# Mutating a minibinder against UniProt B1L550

The starting design is a 94-residue minibinder that lays its second strand and first helix against the target, the protein with UniProt accession B1L550. All structures and binding effects described here are computed, and none is measured.

Target sequence: MRLPEELLERARDIHSEAPSHRIKLDRVGSFGLKVPVEFKGFLLLAEADVWVSLPEGRRGVDLSRQVEAIYELSNPPKDPFSLCREAAISLLEKLNYADSSGVSIRFDAPLQDGESLKYYGVEISSIASDEIINKIRVEILGMTACPCTAELIRAYKSSEIAATHTQRSLGILEVSTKAEHPDPDKLASIIERAMSSPLRTYTKRPDEGGLVIRSLSNARLAEDVVREMIHLFLEEFGHLPEDTHILAAVRSMESVHMHDIYAERSFSLDEIRKEISSH

Starting binder sequence: GEIRVTVEIEKDGRRMRFLYVFTSPEKLEKILKEIERIIRLFGADRIRITVEASSEEEAERLADEFRELAERLGYDEIEVTREGNRFTVEAERE

Here is the predicted structure of the unmutated complex.
Amino acid sequence: MRLPEELLERARDIHSEAPSHRIKLDRVGSFGLKVPVEFKGFLLLAEADVWVSLPEGRRGVDLSRQVEAIYELSNPPKDPFSLCREAAISLLEKLNYADSSGVSIRFDAPLQDGESLKYYGVEISSIASDEIINKIRVEILGMTACPCTAELIRAYKSSEIAATHTQRSLGILEVSTKAEHPDPDKLASIIERAMSSPLRTYTKRPDEGGLVIRSLSNARLAEDVVREMIHLFLEEFGHLPEDTHILAAVRSMESVHMHDIYAERSFSLDEIRKEISSH
Amino acid sequence: GEIRVTVEIEKDGRRMRFLYVFTSPEKLEKILKEIERIIRLFGADRIRITVEASSEEEAERLADEFRELAERLGYDEIEVTREGNRFTVEAERE
Repeated sequence: MRLPEELLERARDIHSEAPSHRIKLDRVGSFGLKVPVEFKGFLLLAEADVWVSLPEGRRGVDLSRQVEAIYELSNPPKDPFSLCREAAISLLEKLNYADSSGVSIRFDAPLQDGESLKYYGVEISSIASDEIINKIRVEILGMTACPCTAELIRAYKSSEIAATHTQRSLGILEVSTKAEHPDPDKLASIIERAMSSPLRTYTKRPDEGGLVIRSLSNARLAEDVVREMIHLFLEEFGHLPEDTHILAAVRSMESVHMHDIYAERSFSLDEIRKEISSH
Repeated sequence: GEIRVTVEIEKDGRRMRFLYVFTSPEKLEKILKEIERIIRLFGADRIRITVEASSEEEAERLADEFRELAERLGYDEIEVTREGNRFTVEAERE
């Protein structure tokens, strides 16, 4: 049943009224929206959050306009990065009482893995006000091999035994910048190259053996994985604005422990360059 | 080299600035299309696009492309100024 549109003339516009308590709100939005996106020729189901700021003098947000802003731009499906930035700007245009808007989009990105695919986590956001701040977080699993145990076993049985524990480790790169979002595949590659070995969707025994040998030959402390991620990031993305902020982290699910190991460093490009150049 | 594009847009006193930094020339077409869409979505009555190209020759070529972008957007007054590797396109409509 559709109600007559003539009722709009008689009903109060609740959203545009002043609230009883004049308190501004930072984020008022619609969260958990399902949106289609196109990424590298794949049609993916993504999850999106959209929001705006609400001034102290306005009672409510036109929530249907928020949903409209992103859904209009998502049909036909398009690149999630363009969708994210464009939707943030569209929110400010459609909801002109807001000082800022935000959009986040989450999806699993496909990555070629031999003749198969594997996936890694991507979350992007754009926050628009008098400028746009773009953020991307990439998470991908890799293999790490403990160098401490490897050295102990070498010492026990000189060249007779080459062994150490290996485990899955989650690598994280998060970038916040005024420039466009960095390419997620390049971020994922940086993380994988910093690990002892990448993980595969499947392997046959000869390939599995090679993977393990590679990881043993490239054993790294979690701390050194983070340092290598930073080094590789600077090689690839050192051109970004100097106030670009990065978080590099590893959470290692240590196979010989009941708990995980975590290492993290956050920095701006300006900060890290000064730190490196002082040595 | 590196190409840096700063876009400043304004509608009814609201201003917004956004930035692209890239080295790959194949990205240019996608970036131009996105800039055009953002300007249309915002409904800007005034824009200023500043580009720092990697060479003077590239700046000359890109200046033509960004002028055409402003023309496609239907701006009445378009001014392009260029100095070396850098140019600015300013446009407004009533």

On the binder's strand, R17 pairs backbone to backbone with target D130 and I132, while L19, Y20 and V21 follow the target's K178–E180 loop. On its helix, E34 and R37 form salt bridges with target R85 and E86, respectively. Binder M16, I38 and F42 gather around target I89.

Each variant mutates the best binder so far, called the template, and is compared with it.

## R14->S/M16->V

Both positions lie in the second strand. R14 hydrogen-bonds to the backbone of target N96 and A98, and M16 rests on target I89 and I132.

The variant scores far below the template and is dropped. It has no reliably predicted placement on the target. Shortening both side chains probably removes important anchors, though their separate roles are unresolved.

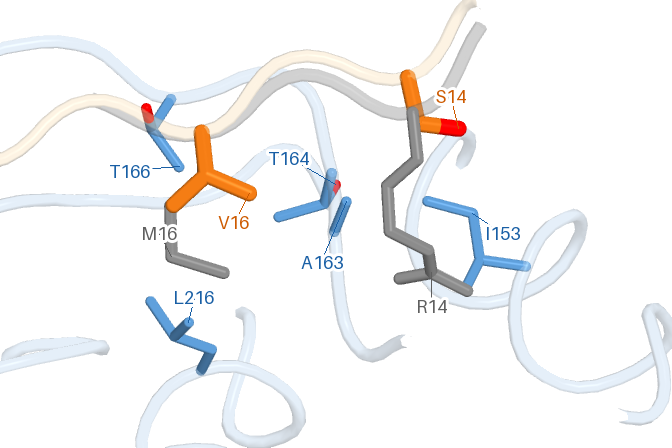
R14->S/M16->V near target I153, A163 and L216, with the old binder overlaid on the new pose, old side chains gray, new ones orange and target residues blue. Here and below, any dashes link polar atoms that lie close in one sampled model; the text counts only contacts that most of the models share.

## I9->F/M16->I

I9, in the first strand, has no stable target contact, whereas M16 touches target I89 and I132.

The predicted effect is positive, and the variant becomes the template. I16 keeps both partners, F9 reaches target I89, and binder F18 meets target R85. Either the added ring or isoleucine's preference for strands could account for the gain.

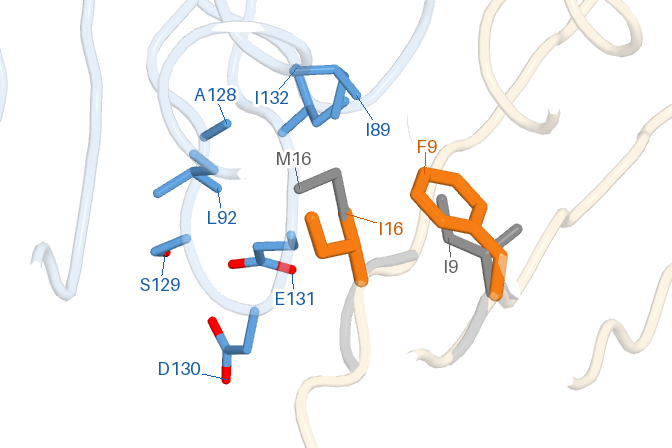
I9->F/M16->I beside target I89, L92 and I132.

## F9->I/K30->Q

F9, which touches target I89, reverts to isoleucine. K30, in the helix, only grazes target D79.

This variant scores above the template and replaces it. Q30 brushes target D79 and S82, and binder R14 gains target L92, while the contacts just acquired at binder positions 9 and 18 disappear. The ring thus seems dispensable, but the contacts do not clearly explain the improvement.

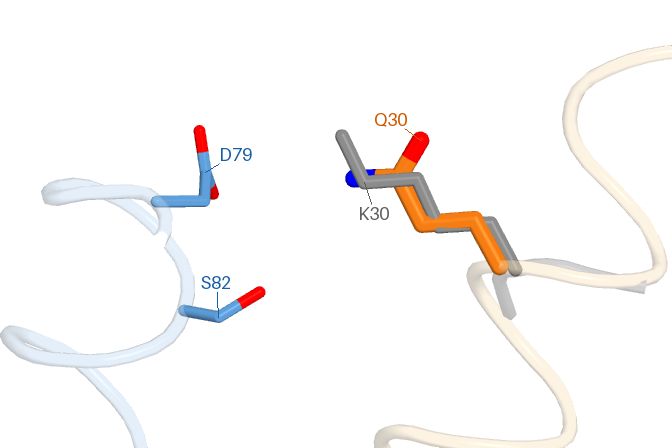
K30->Q beside target D79 and S82.

## V21->H/E34->D

Strand residue V21 lies against target A179 and H239, and its backbone bonds to target E180. Helix residue E34 hydrogen-bonds to target S82 and pairs with target R85, near the like charge of target E86.

The predicted effect is neutral, so the template stays. H21 adds packing with target P241 and hydrogen bonds to target H239. D34 keeps the salt bridge but loses target S82, which bonds to binder R37 instead. Gains and losses may cancel.

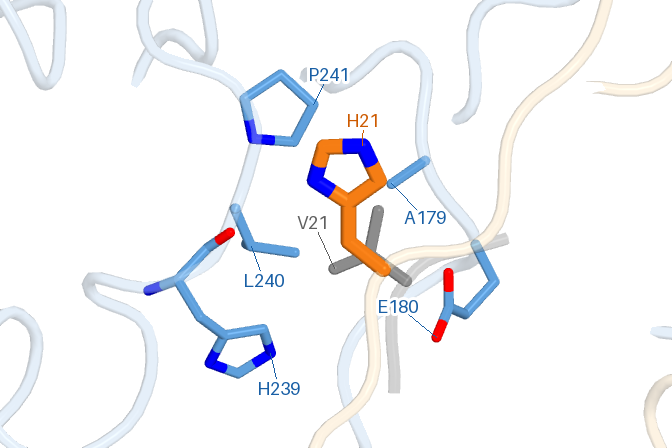
V21->H among target A179, E180, H239 and P241.

## V21->R/F42->Y

V21 sits against target A179 and H239, and helix residue F42 covers target I89 and E93.

Scoring slightly below the template, the pair is set aside. R21 touches target A179 and P241, while Y42 keeps target I89 but loses E93. Binder R14 trades bonds to the backbone of target L92 and N96 for one to D99. Added polarity at either packing position may be responsible.

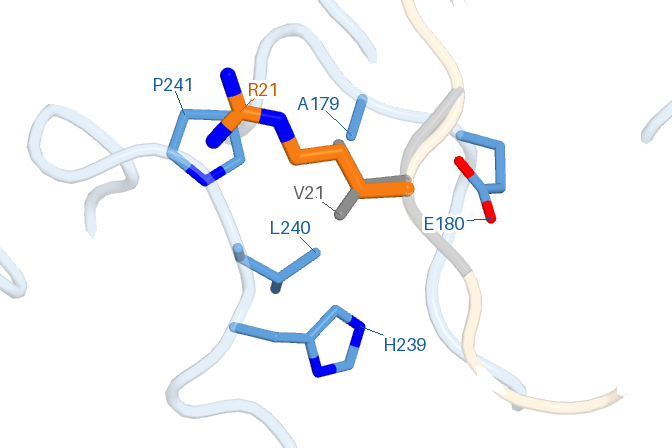
V21->R among target A179, E180, H239 and P241.

## V21->I/Q30->K

V21, next to target A179 and H239, grows by one carbon. Q30, in light contact with target D79 and S82, returns to lysine.

The variant scores level with the template, which is retained. I21 adds target P241 and K30 forms a salt bridge with target D79, but binder L19 loses target K178. Surface salt bridges often contribute little because water competes for the charges, which may apply here.

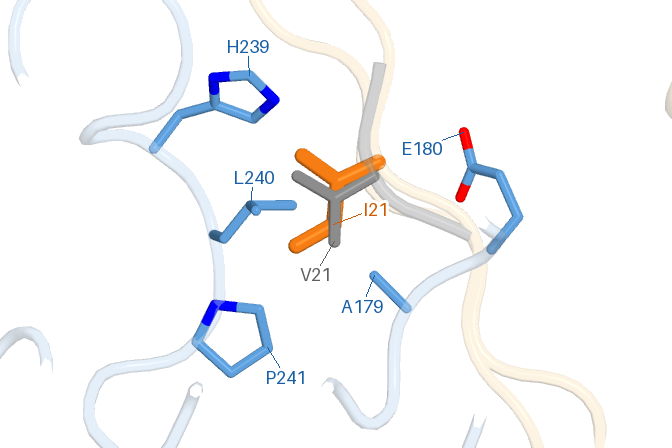
V21->I among target A179, H239 and P241.

## Q30->K/D45->T

Q30 skims target D79 and S82. D45, in the third strand, has no lasting contact with the target.

The predicted effect is slightly positive, and both mutations enter the template. Neither new residue holds a steady contact, and binder R14 loses its bond to the backbone of target L92. The contacts leave this small gain unexplained.

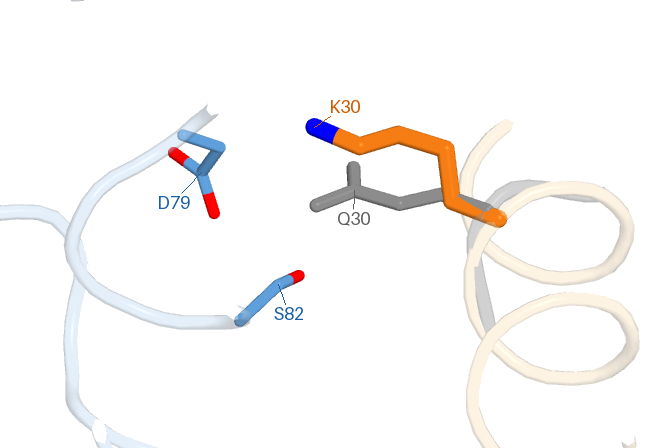
Q30->K with target D79 and S82.

## V21->L/T45->D

V21 contacts target A179 and H239, while T45 has no regular partner on the target.

This combination scores slightly below the template and is not kept. L21 touches target A179, L240 and P241 but no longer H239, and D45 makes no stable contact. The cost could come from leucine's different shape or from undoing the threonine.

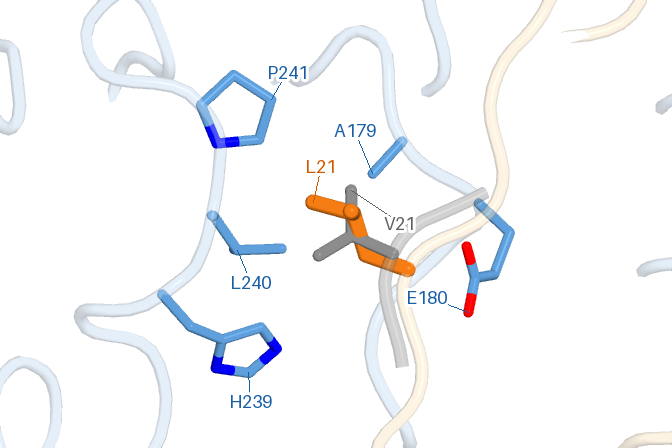
V21->L among target A179, H239, L240 and P241.

## L41->M/T45->D

Helix residue L41 leans on target L73 and E86. T45, without a steady partner, again reverts to aspartate.

The predicted effect is negligible, and the template stands. M41 keeps both partners and adds target I89 and S90, while binder I16 shifts from target I89 to L92. The flexible methionine may redistribute packing more than improve it, or D45 may mask a small benefit.

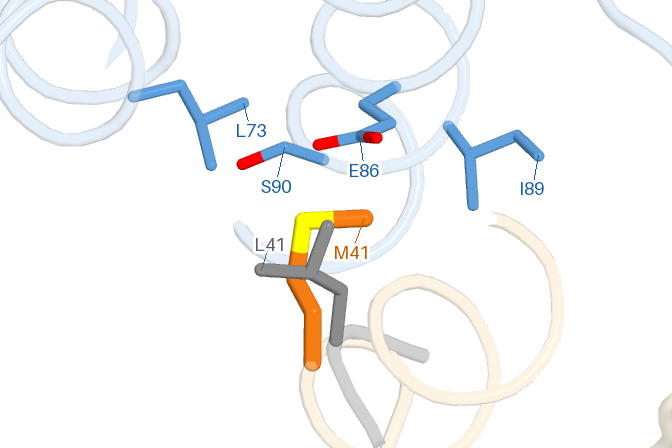
L41->M beside target L73, E86, I89 and S90.

## L19->M/I31->Y

Strand residue L19 lies on target K178 and A179 and shares a backbone hydrogen bond with target E180. Helix residue I31 only just reaches that same glutamate.

The variant scores about the same as the template and is not adopted. M19 extends to target P241, and Y31 settles against target E180. The extra contact brings no evident predicted advantage.

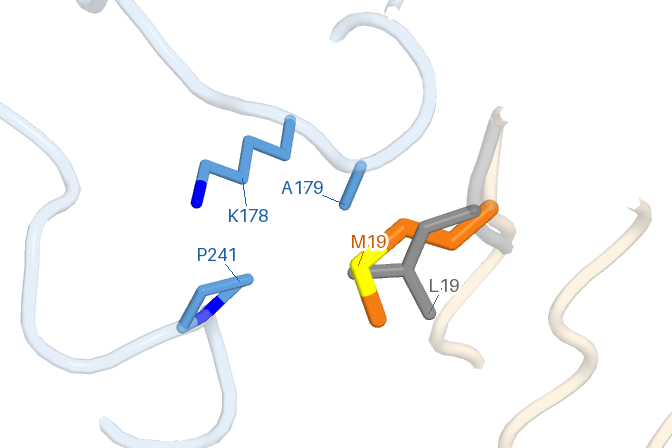
L19->M beside target K178, A179 and P241.

## L19->M/F22->I

L19 touches target K178 and A179, and F22, farther along the strand, grazes target E180.

The pair scores slightly above the template and is carried forward. M19 contacts target K178 and P241, giving up A179 and the backbone bond to E180. I22 has no steady contact, but neighbouring binder T23 now meets target H239. Since M19 brought no gain alongside Y31, a subtle adjustment of the strand's end by I22 is plausible, though unproven.

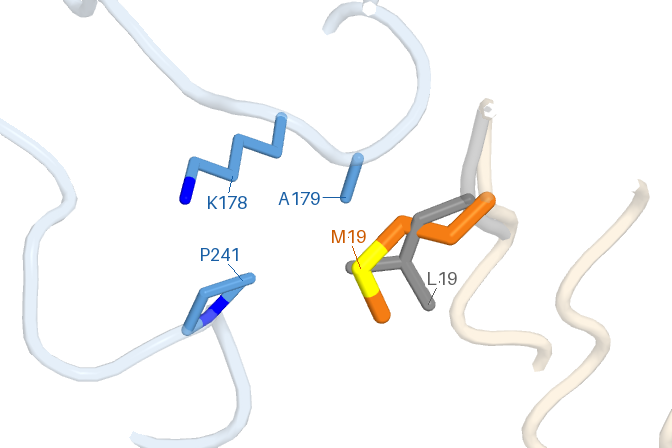
L19->M with target K178, A179 and P241.

## R4->Y/R17->F/M19->N

R4, in the first strand, hydrogen-bonds to the backbone of target H239. R17 pairs with target D130 and I132, and M19 touches target K178 and P241.

Together the mutations are predicted to be neutral, leaving the template in place. Y4 makes only glancing contact with target H239, and N19 bonds to the backbone of target K178 and E180, perhaps compensating for lost packing. F17 preserves the strand pairing, presumably because those bonds use only main-chain atoms.

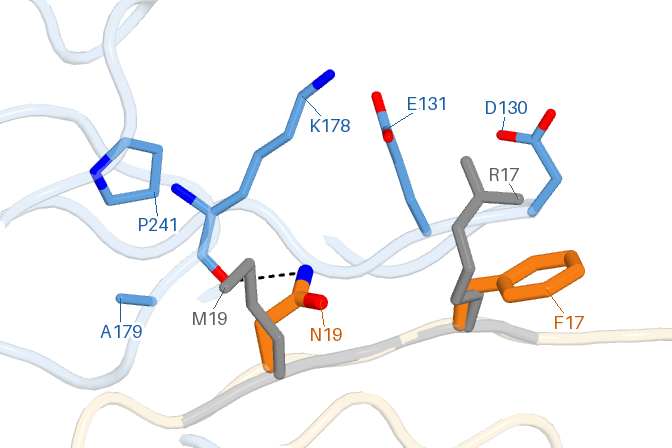
R17->F/M19->N near target D130, E131, K178 and P241.

## R4->K/I31->Y

R4 bonds to the backbone of target H239, and I31 sits at the edge of contact with target E180.

The variant scores on a par with the template, and neither mutation is kept. K4 loses the bond, Y31 lies against target E180, and binder E2 meets target H239. The new packing may offset the loss, or both may matter little.

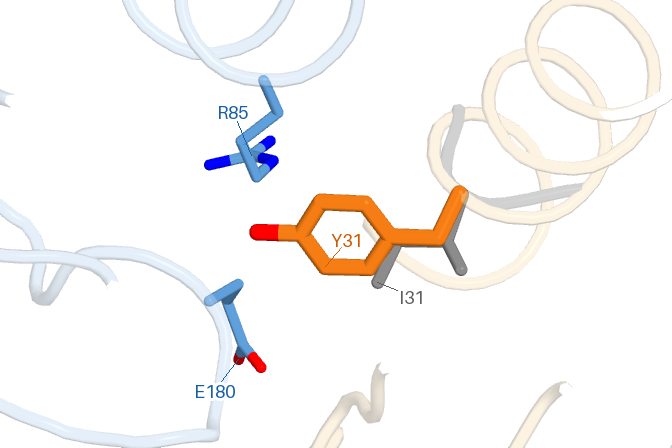
I31->Y beside target R85 and E180.

## I31->Y/F42->W

Both positions are in the helix, where I31 brushes target E180 and F42 rests on target I89.

A slightly positive predicted effect makes this variant the template. Y31 meets target E180, W42 spans target I89, L92 and E93, and binder R14 adds a bond to the backbone of target D99. Both earlier Y31 variants were neutral, so the broad indole ring is the likelier contributor, although no variant isolates it.

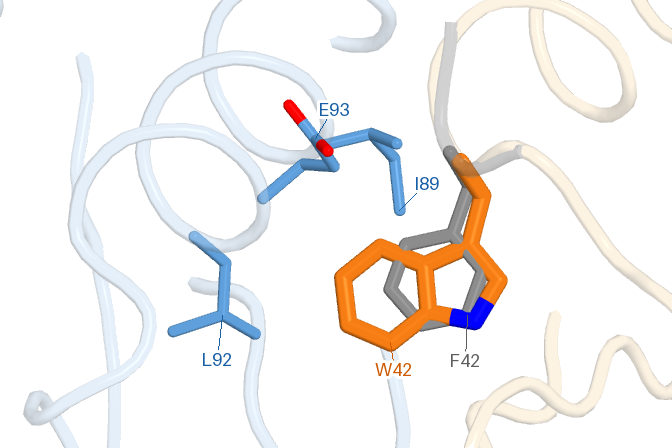
F42->W beside target I89, L92 and E93.

## The resulting design

The last template is the best overall and scores far above the start. It carries M16->I/L19->M/F22->I/I31->Y/F42->W/D45->T, and its interface is predicted with confidence.

Final binder sequence: GEIRVTVEIEKDGRRIRFMYVITSPEKLEKYLKEIERIIRLWGATRIRITVEASSEEEAERLADEFRELAERLGYDEIEVTREGNRFTVEAERE

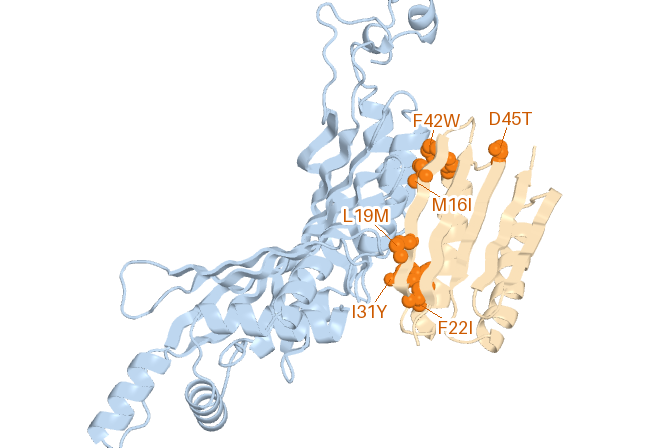
The final complex, with the target pale blue, the binder pale orange and side chains that differ from the start as orange spheres.

## What this target wants from a binder

The predictions favor hydrophobic cover on the target helix around I89, supplied by binder I16, I38, L41 and a large aromatic residue at 42. Charged binder residues border this patch: K11, E34 and R37 pair with target E93, R85 and E86, respectively, and the long R14 bonds to the backbone of the target's N96–D99 loop.

They also favor a strand that pairs with target D130 and I132 through binder position 17, where arginine and phenylalanine both fit. Binder position 19 accepts either packing or hydrogen-bonding side chains, and valine suffices at 21, where no variant with a larger residue scores higher.

The clearest change to avoid is shortening binder residues 14 and 16 together. Milder cautions apply to R21 with Y42 and to L21 with D45. Added contacts alone do not ensure better predicted binding.